A phenylalanine on a strand, flanked by the hydrophobic and charged side chains of neighbouring helices, marks the binding site on this target, a RelE/ParE family toxin of a type II toxin-antitoxin system from the Parcubacteria group. The binder was a nanobody of 124 residues. All structures and binding effects described here were calculated, not measured.

Target sequence: MIHYSIHFTKRSEDDAVRLDSSILKRISVAIETKLSVDPVRFGKPLGYSLRYVRTLRIGDWRVLYQISRTTVIILTIRHRREGYGDLS

Starting nanobody: QVKLEESGGGSVQTGGSLRLTCAASGRTRNLLAMGWFRQAPGKEREFVSGINLDDGSAGYADSVKGRFTISRDNAKNTVDLQMNSLKPEDTAIYYCAARFLFGISRDPEEYNYWGQGTQVTVSS

Structure prediction before any mutation:
Amino acid sequence: MIHYSIHFTKRSEDDAVRLDSSILKRISVAIETKLSVDPVRFGKPLGYSLRYVRTLRIGDWRVLYQISRTTVIILTIRHRREGYGDLS
Amino acid sequence: QVKLEESGGGSVQTGGSLRLTCAASGRTRNLLAMGWFRQAPGKEREFVSGINLDDGSAGYADSVKGRFTISRDNAKNTVDLQMNSLKPEDTAIYYCAARFLFGISRDPEEYNYWGQGTQVTVSS
Repeated sequence: MIHYSIHFTKRSEDDAVRLDSSILKRISVAIETKLSVDPVRFGKPLGYSLRYVRTLRIGDWRVLYQISRTTVIILTIRHRREGYGDLS
Repeated sequence: QVKLEESGGGSVQTGGSLRLTCAASGRTRNLLAMGWFRQAPGKEREFVSGINLDDGSAGYADSVKGRFTISRDNAKNTVDLQMNSLKPEDTAIYYCAARFLFGISRDPEEYNYWGQGTQVTVSS
């Protein structure tokens, strides 16, 4: 079983510091238990216009990430209402 | 961005002591672990010690257990490594590392931020 290291971009670090601590705890647990173990299985591709970007749903929150070899790169953490237009 | 700055390295004789300090600055909120790795010439970077910043619990490599003590000062955003009973095999570049959102790991690939390193040389 491959273990994936989790790296955060500056954008996703900024997103994380703005979150309520209880929400951030839920998200960090989900990242560790799901993405570090099987980021292909637990997340879904976002679509053709944002190739190589995957999303993990945690309630009303979305963790957008990419997989590079054995590293998961967390791109942003956002509420489901925010859409994805600023990622183009 | 987080910056890590090491200090306290140098040369000592076998049996001597050194105290390394790592100061974290910048966006240090949500760093949950800091620690020390070392790298001797021709070898891979290896875990030395780490500390969980929320509760102060610590981990040590077997090779340093009982000789090295890690401690934190959350008010100063610093982590210290007290190295006693130093041996020639402790000679290496010592790197401070910090991990965002997660606790101690012995795997250097899990750490988000790294210092520039400080040389420790132990002569016989």

Numbering runs sequentially along each chain and follows no antibody scheme. In the starting model, the binder's CDR3 laid F100, L101 and F102 around the target's F8, with E109, E110 and Y113 forming hydrogen bonds nearby. From CDR1, R27 and R29 reached the target's D14 and V17. Each variant was built on the best design so far, called the working design.

With A58T engineered into the binder, the target was predicted to find it an unchanged partner. Neither alanine nor threonine at this CDR2 position made steady contact with the target. The binder's E109 lost its backbone hydrogen bond to the target's H7, at no apparent cost. The starting sequence remained the working design.

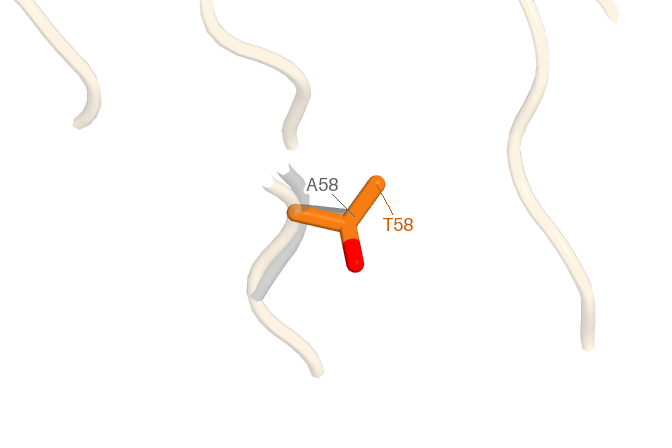
A58T, with the old binder laid onto the new pose and no target residue in range; close-ups show old side chains in gray, new ones in orange and target residues in blue. Dashes in these pictures mark polar contacts in a single prediction; the text follows the consensus of the predictions, so the two can differ.

For R27K, the computed result was essentially unaltered binding. Lysine preserved this CDR1 position's salt bridge to the target's D14 and avoided arginine's close approach to the positively charged K10. Either base apparently served, and arginine was retained.

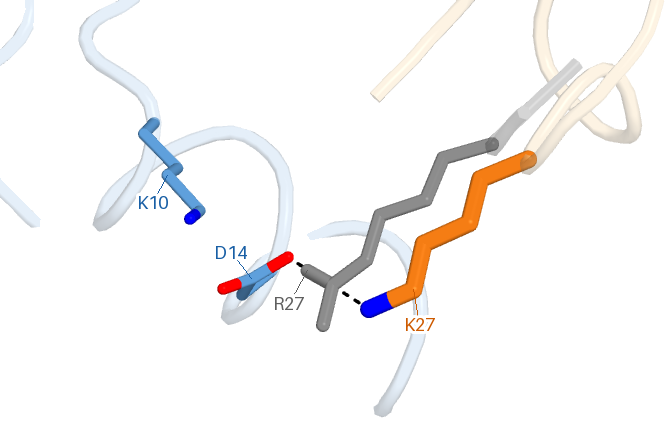
R27K beside the target's K10 and D14.

Adding R27Y, E110F and Y113F was expected to make binding weaker. The variant could not be placed reliably, so its contacts were unknown. The changes removed groups that had bonded to the target's D14, H3 and E13, respectively, and aromatic rings may have been poor substitutes at these polar spots. The set was discarded.

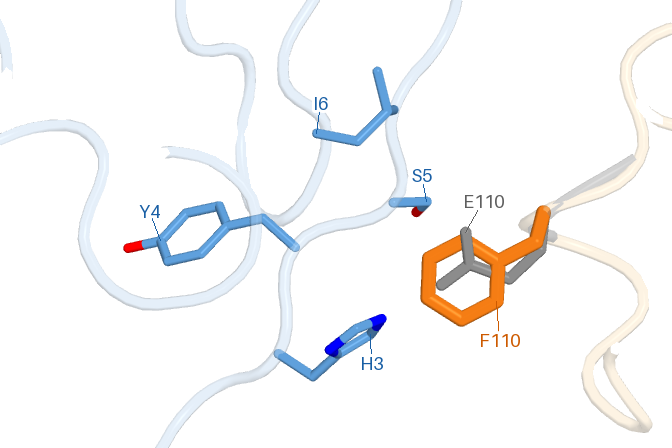
E110F near the target's H3, Y4, S5 and I6, with the variant laid onto the earlier pose.

The variant carrying F100W and Y113F was predicted to be a worse binder than the working design. Its position on the target was uncertain. Tryptophan might have crowded the space among the target's F8, E13 and A16, while position 113 lost the hydroxyl suited to bonding with E13. Neither change was kept.

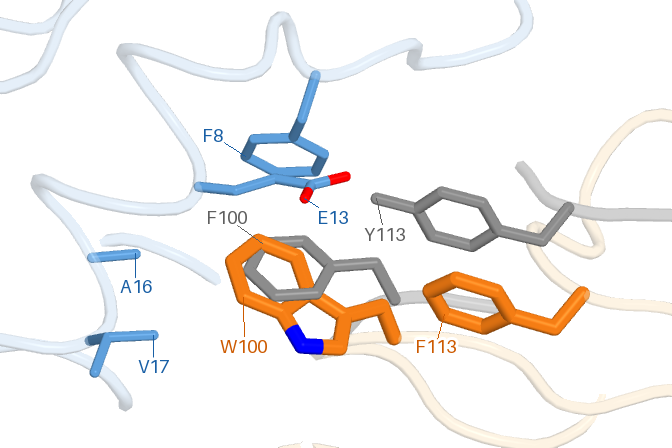
F100W and Y113F with the target's F8, E13, A16 and V17.

Swapping in L101S and E110L gave a weaker binder in the model. No dependable complex emerged. Serine offered little of the nonpolar surface that L101 had set against the target's F8 and L24, and leucine could not reproduce the hydrogen bond from E110 to the target's H3. Either loss could have mattered, and both changes were dropped.

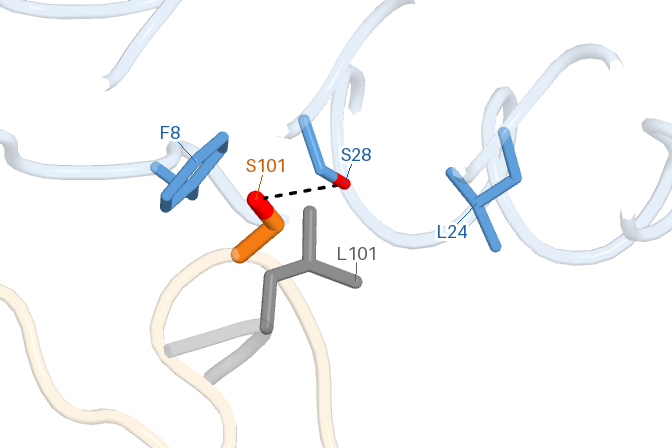
L101S near the target's F8, L24 and S28.

With M34A and E109G, the target was predicted to find the binder a tighter partner. Position 34 in CDR1 had no steady target contact before or after. In CDR3, E109 had bonded through its backbone to the target's H7, whereas glycine only grazed I6 and H7.

The binder shifted as a whole. Its N30 gained hydrogen bonds to the backbone of the target's A16 and L19, and its R27 left D14 to rest on V17. Its L101 and F102 lost contact with the target's L24 and I6, respectively. Smaller side chains may have let the loops settle differently, though neither change could be credited alone. This became the working design.

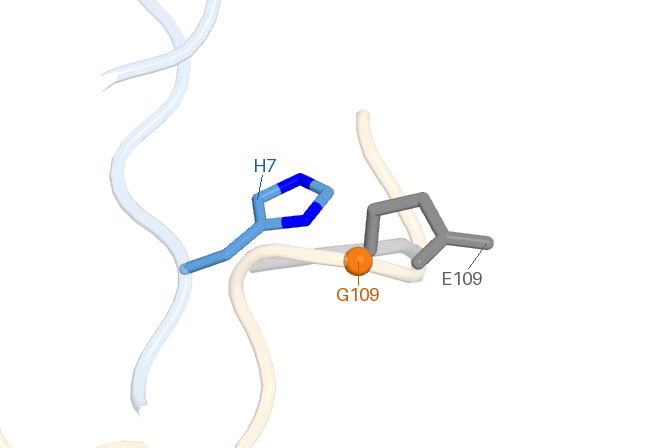
E109G beside the target's H7, with the old binder laid onto the new pose.

Calculation gave T28V about the same binding as the working design. Exchanging a hydroxyl for a methyl group preserved the size of this CDR1 side chain, and neither form engaged the target steadily. Threonine stayed.

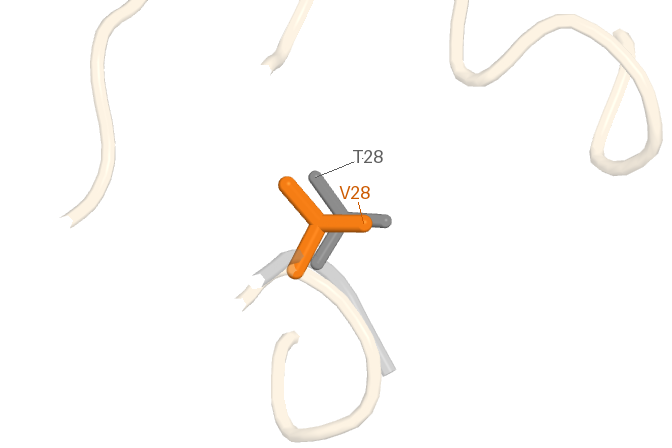
T28V, with no target residue close enough to be drawn.

Adding E110V and N112M was expected to make binding far weaker. In the shifted arrangement, the binder's E110 had lain along the target's S5 and I6 and bonded to the I6 backbone, while N112 touched the target's E13. The variant had no trustworthy placement. Nonpolar side chains probably suited these polar surroundings badly, even though valine removed a charge close to the target's E32. The pair was rejected.

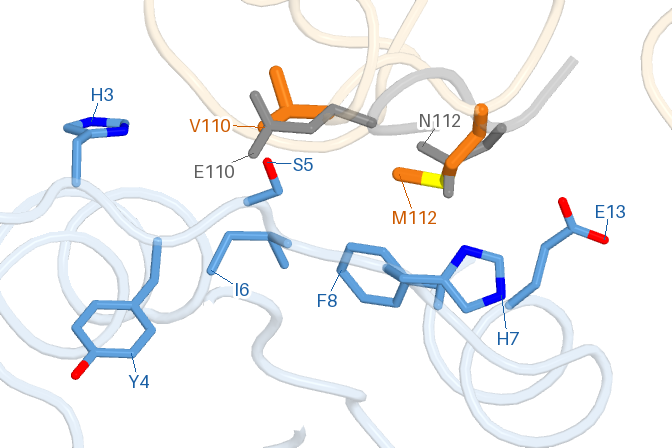
E110V and N112M with the target's H3 through F8 and E13.

The R27W, F102I and E110M variant was a far worse binder than the working design by prediction. Its binding geometry was unresolved. R27 had rested on the target's V17 and F102 on its V29, contacts that the new hydrophobic residues might in principle have kept. Methionine, however, lacked the carboxylate that E110 presented to the target's strand. The effects could not be separated, and none of the changes was retained.

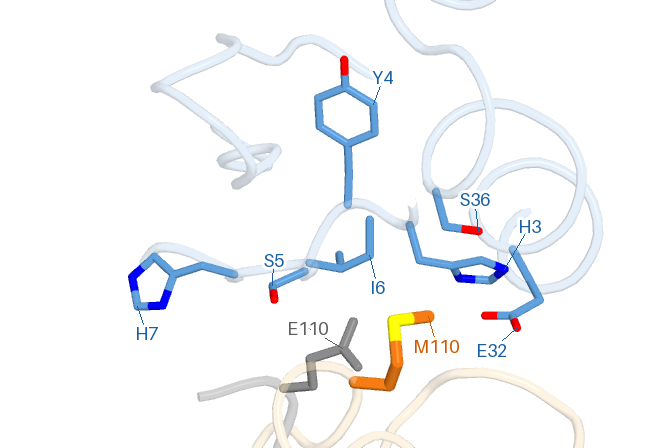
E110M near the target's H3 through H7, E32 and S36.

Swapping in R29S left the binder with about the same modelled affinity. Arginine in CDR1 had hydrogen-bonded to the target's S21, which the shorter serine only brushed. That bond apparently contributed little, and the working design stood.

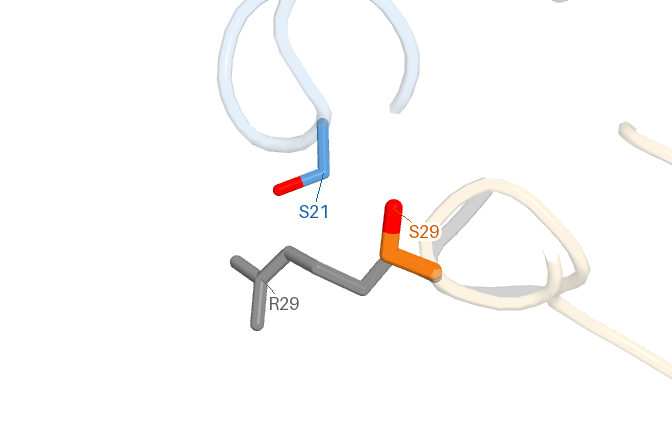
R29S beside the target's S21.

With R29S, I104V and S105P together, the target was predicted to find the binder a far tighter partner. S29 again gave up the bond to the target's S21, and CDR3 positions 104 and 105 had no steady target contact in either form. Elsewhere, the binder's F102 gained contact with the target's S28 and a backbone hydrogen bond to E32, and the binder's L32 met the target's L24. The binder's E110 moved clear of the like charge on the target's E32, while N30 lost a bond to S21.

Since R29S alone had been neutral, the gain probably required one or both CDR3 changes. Proline restricts the backbone and may have held the loop in a favorable shape. All three changes entered the working design.

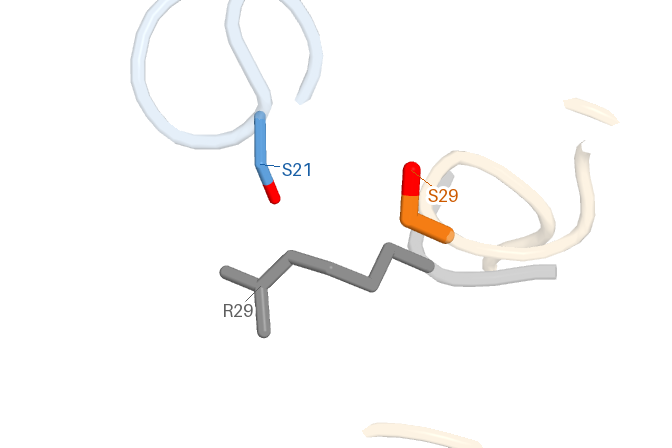
R29S and the target's S21 in the variant that also carried I104V and S105P.

The computed effect of G103S was tighter binding. Glycine in CDR3 had bonded to the target's E32 through its backbone, and serine kept that bond while adding one from its hydroxyl. The binder's R27 moved from the target's V17 to R18, and its F102 and D107 lost hydrogen bonds to the target's S28 and S5. The added bond or a less flexible backbone could have explained the gain. The change was carried forward.

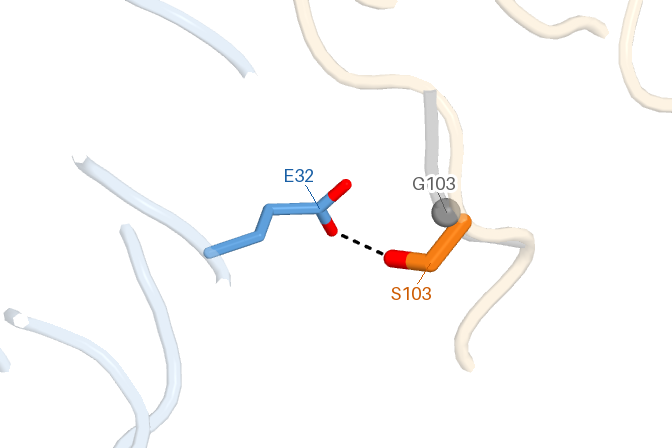
G103S beside the target's E32.

Adding R99W, F100M and Y113R was expected to make binding far weaker. Tryptophan reached the target's I6 and F8 but sacrificed the salt bridge from R99 to the target's E32. Methionine kept most of the F100 contacts, except V17. Arginine at 113 formed a salt bridge with the target's E13, which tyrosine had only skimmed. The new contacts apparently did not repay the losses, and the variant was set aside.

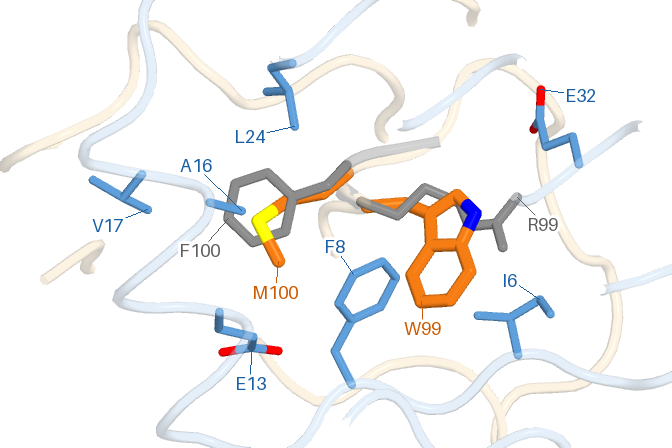
F100M and R99W among the target's I6, F8, E13, A16, V17, L24 and E32.

The F100H and S103A variant was predicted to be about as good a binder as the working design. Histidine, also a flat ring, lost contact with the target's E13 but retained F8, A16, V17 and the backbone bond to S28. Alanine kept only the backbone bond to the target's E32. Unless the changes offset each other, the serine hydroxyl was dispensable, and the benefit at 103 may have come from replacing glycine. The working design was kept.

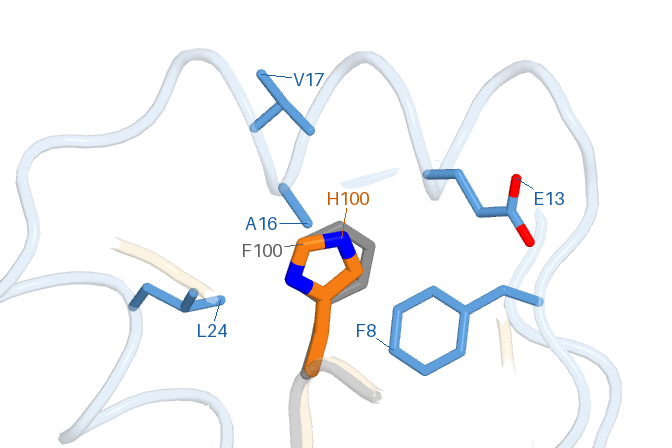
F100H with the target's F8, E13, A16, V17 and L24.

Swapping in S29E and L101K produced a far weaker binder in the model. L101 had nestled among the target's I6, F8, S28, I31 and E32. The variant bound in a different orientation, with lysine touching the target's L24 and bonding to the backbone of V17 and L19, while glutamate lost the light contact with S21. The cost of burying a charge in the largely nonpolar leucine site was a plausible cause. Both changes were discarded.

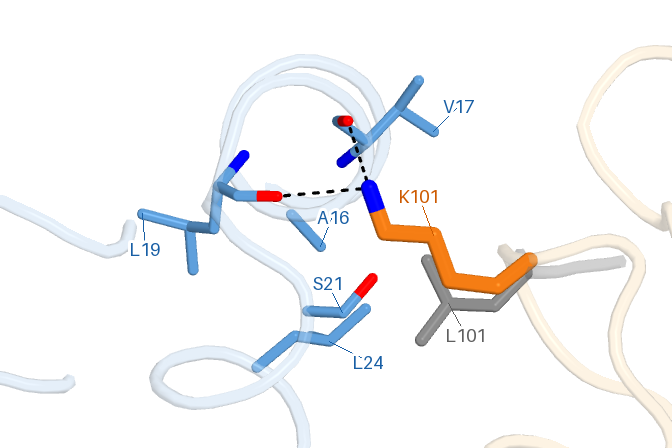
L101K near the target's A16, V17, L19, S21 and L24, with the old binder laid onto the new pose.

With N30G, R99V and S103R, the target was predicted to find the binder a far looser partner. Glycine lacked the amide with which N30 had bonded to the backbone of the target's A16, V17 and L19, and scarcely reached L24. Valine abolished the salt bridge to the target's E32, and arginine at 103 lay against that glutamate without hydrogen-bonding to it. The binder's L101 also slipped from the target's S28 and I31. Any of these losses could have contributed, and the set was dropped.

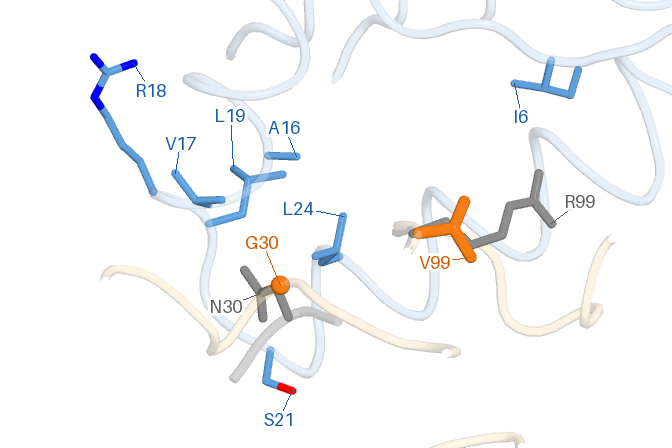
N30G and R99V with the target's I6, A16 through L19, S21 and L24.

Computation gave far weaker binding for R99G with F100L. Glycine left the target's E32 without its salt bridge. Leucine still touched the target's F8, E13 and A16 but lost V17 and the backbone bond to S28, a residue to which the binder's F102 now bonded. The recurring loss of R99 suggested that its charge mattered, although it was never changed alone. Neither change was adopted.

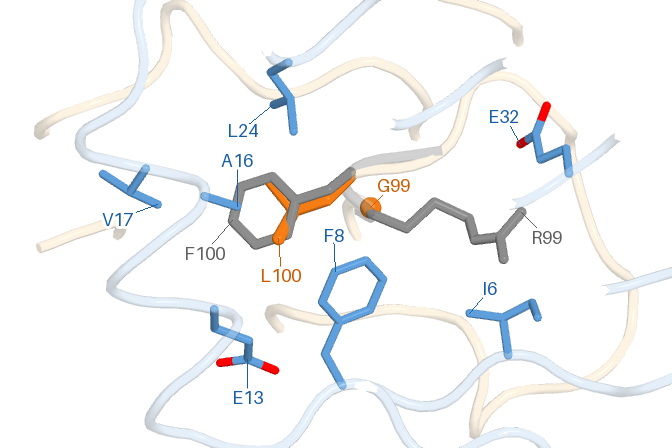
F100L and R99G among the target's I6, F8, E13, A16, V17, L24 and E32.

Adding S29I, L101Y and F102P was expected to make binding far weaker. The model could not seat this variant with confidence. S29 had been marginal to the interface, but tyrosine may have been too bulky for the leucine site. Proline removed both the ring that had covered the target's K25, S28 and V29 and the backbone NH available to its E32. The variant was rejected.

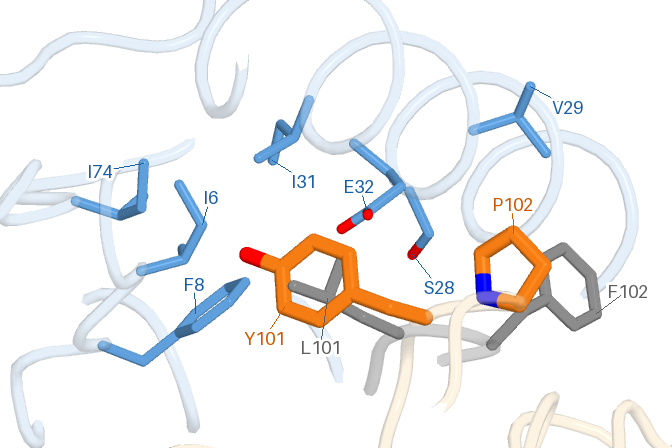
L101Y and F102P near the target's I6, F8, S28, V29, I31, E32 and I74.

The R99I, F100I and L101Q variant was predicted to be a far worse binder than the working design. No reliable arrangement was found. The changes removed the charge facing the target's E32 and the ring against its F8, and put a polar amide beside its I6 and I31, probably disrupting the centre of the interface. They were not kept.

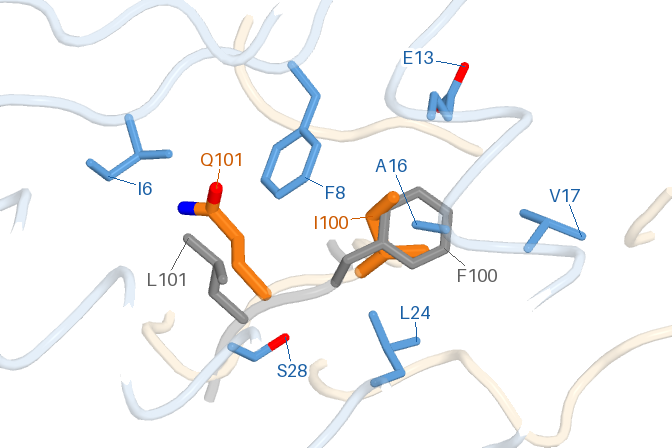
F100I and L101Q with the target's I6, F8, E13, A16, V17, L24 and S28.

The best design overall carried R29S, M34A, G103S, I104V, S105P and E109G. It had a confidently modelled interface and was predicted to bind far better than the starting nanobody.

Final nanobody: QVKLEESGGGSVQTGGSLRLTCAASGRTSNLLAAGWFRQAPGKEREFVSGINLDDGSAGYADSVKGRFTISRDNAKNTVDLQMNSLKPEDTAIYYCAARFLFSVPRDPGEYNYWGQGTQVTVSS

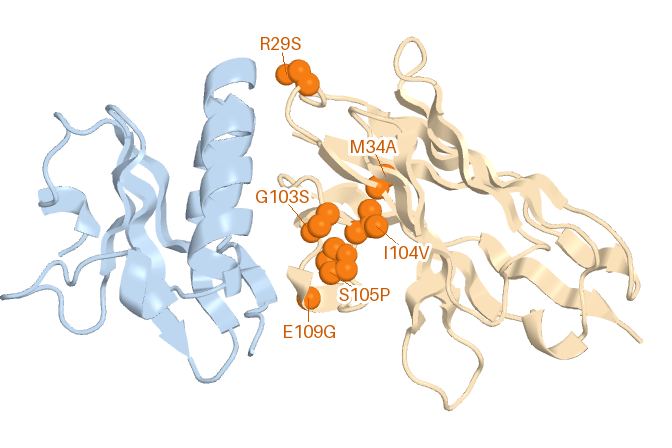
The final complex, with the target pale blue, the binder pale orange and side chains differing from the start as orange spheres.

The predictions favored a hydrophobic CDR3 core around the target's F8 and the adjoining helices: a modest flat ring at binder position 100, leucine at 101 and phenylalanine at 102. Around it, they favored R99 and a small residue such as serine at 103 facing the target's E32, N30 bonding to its A16, V17 and L19 backbone, E110 along its strand and N112 at its E13. The binder's D54 also paired with the target's K25, but was never varied. Changes with little direct contact, including P105 and G109, accompanied predicted gains, perhaps by shaping the loop.

The predictions disfavored variants that removed R99 or the N30 amide, put polar or bulky residues at 101, or made 110 hydrophobic. Those changes always came with others, so the evidence against each was indirect.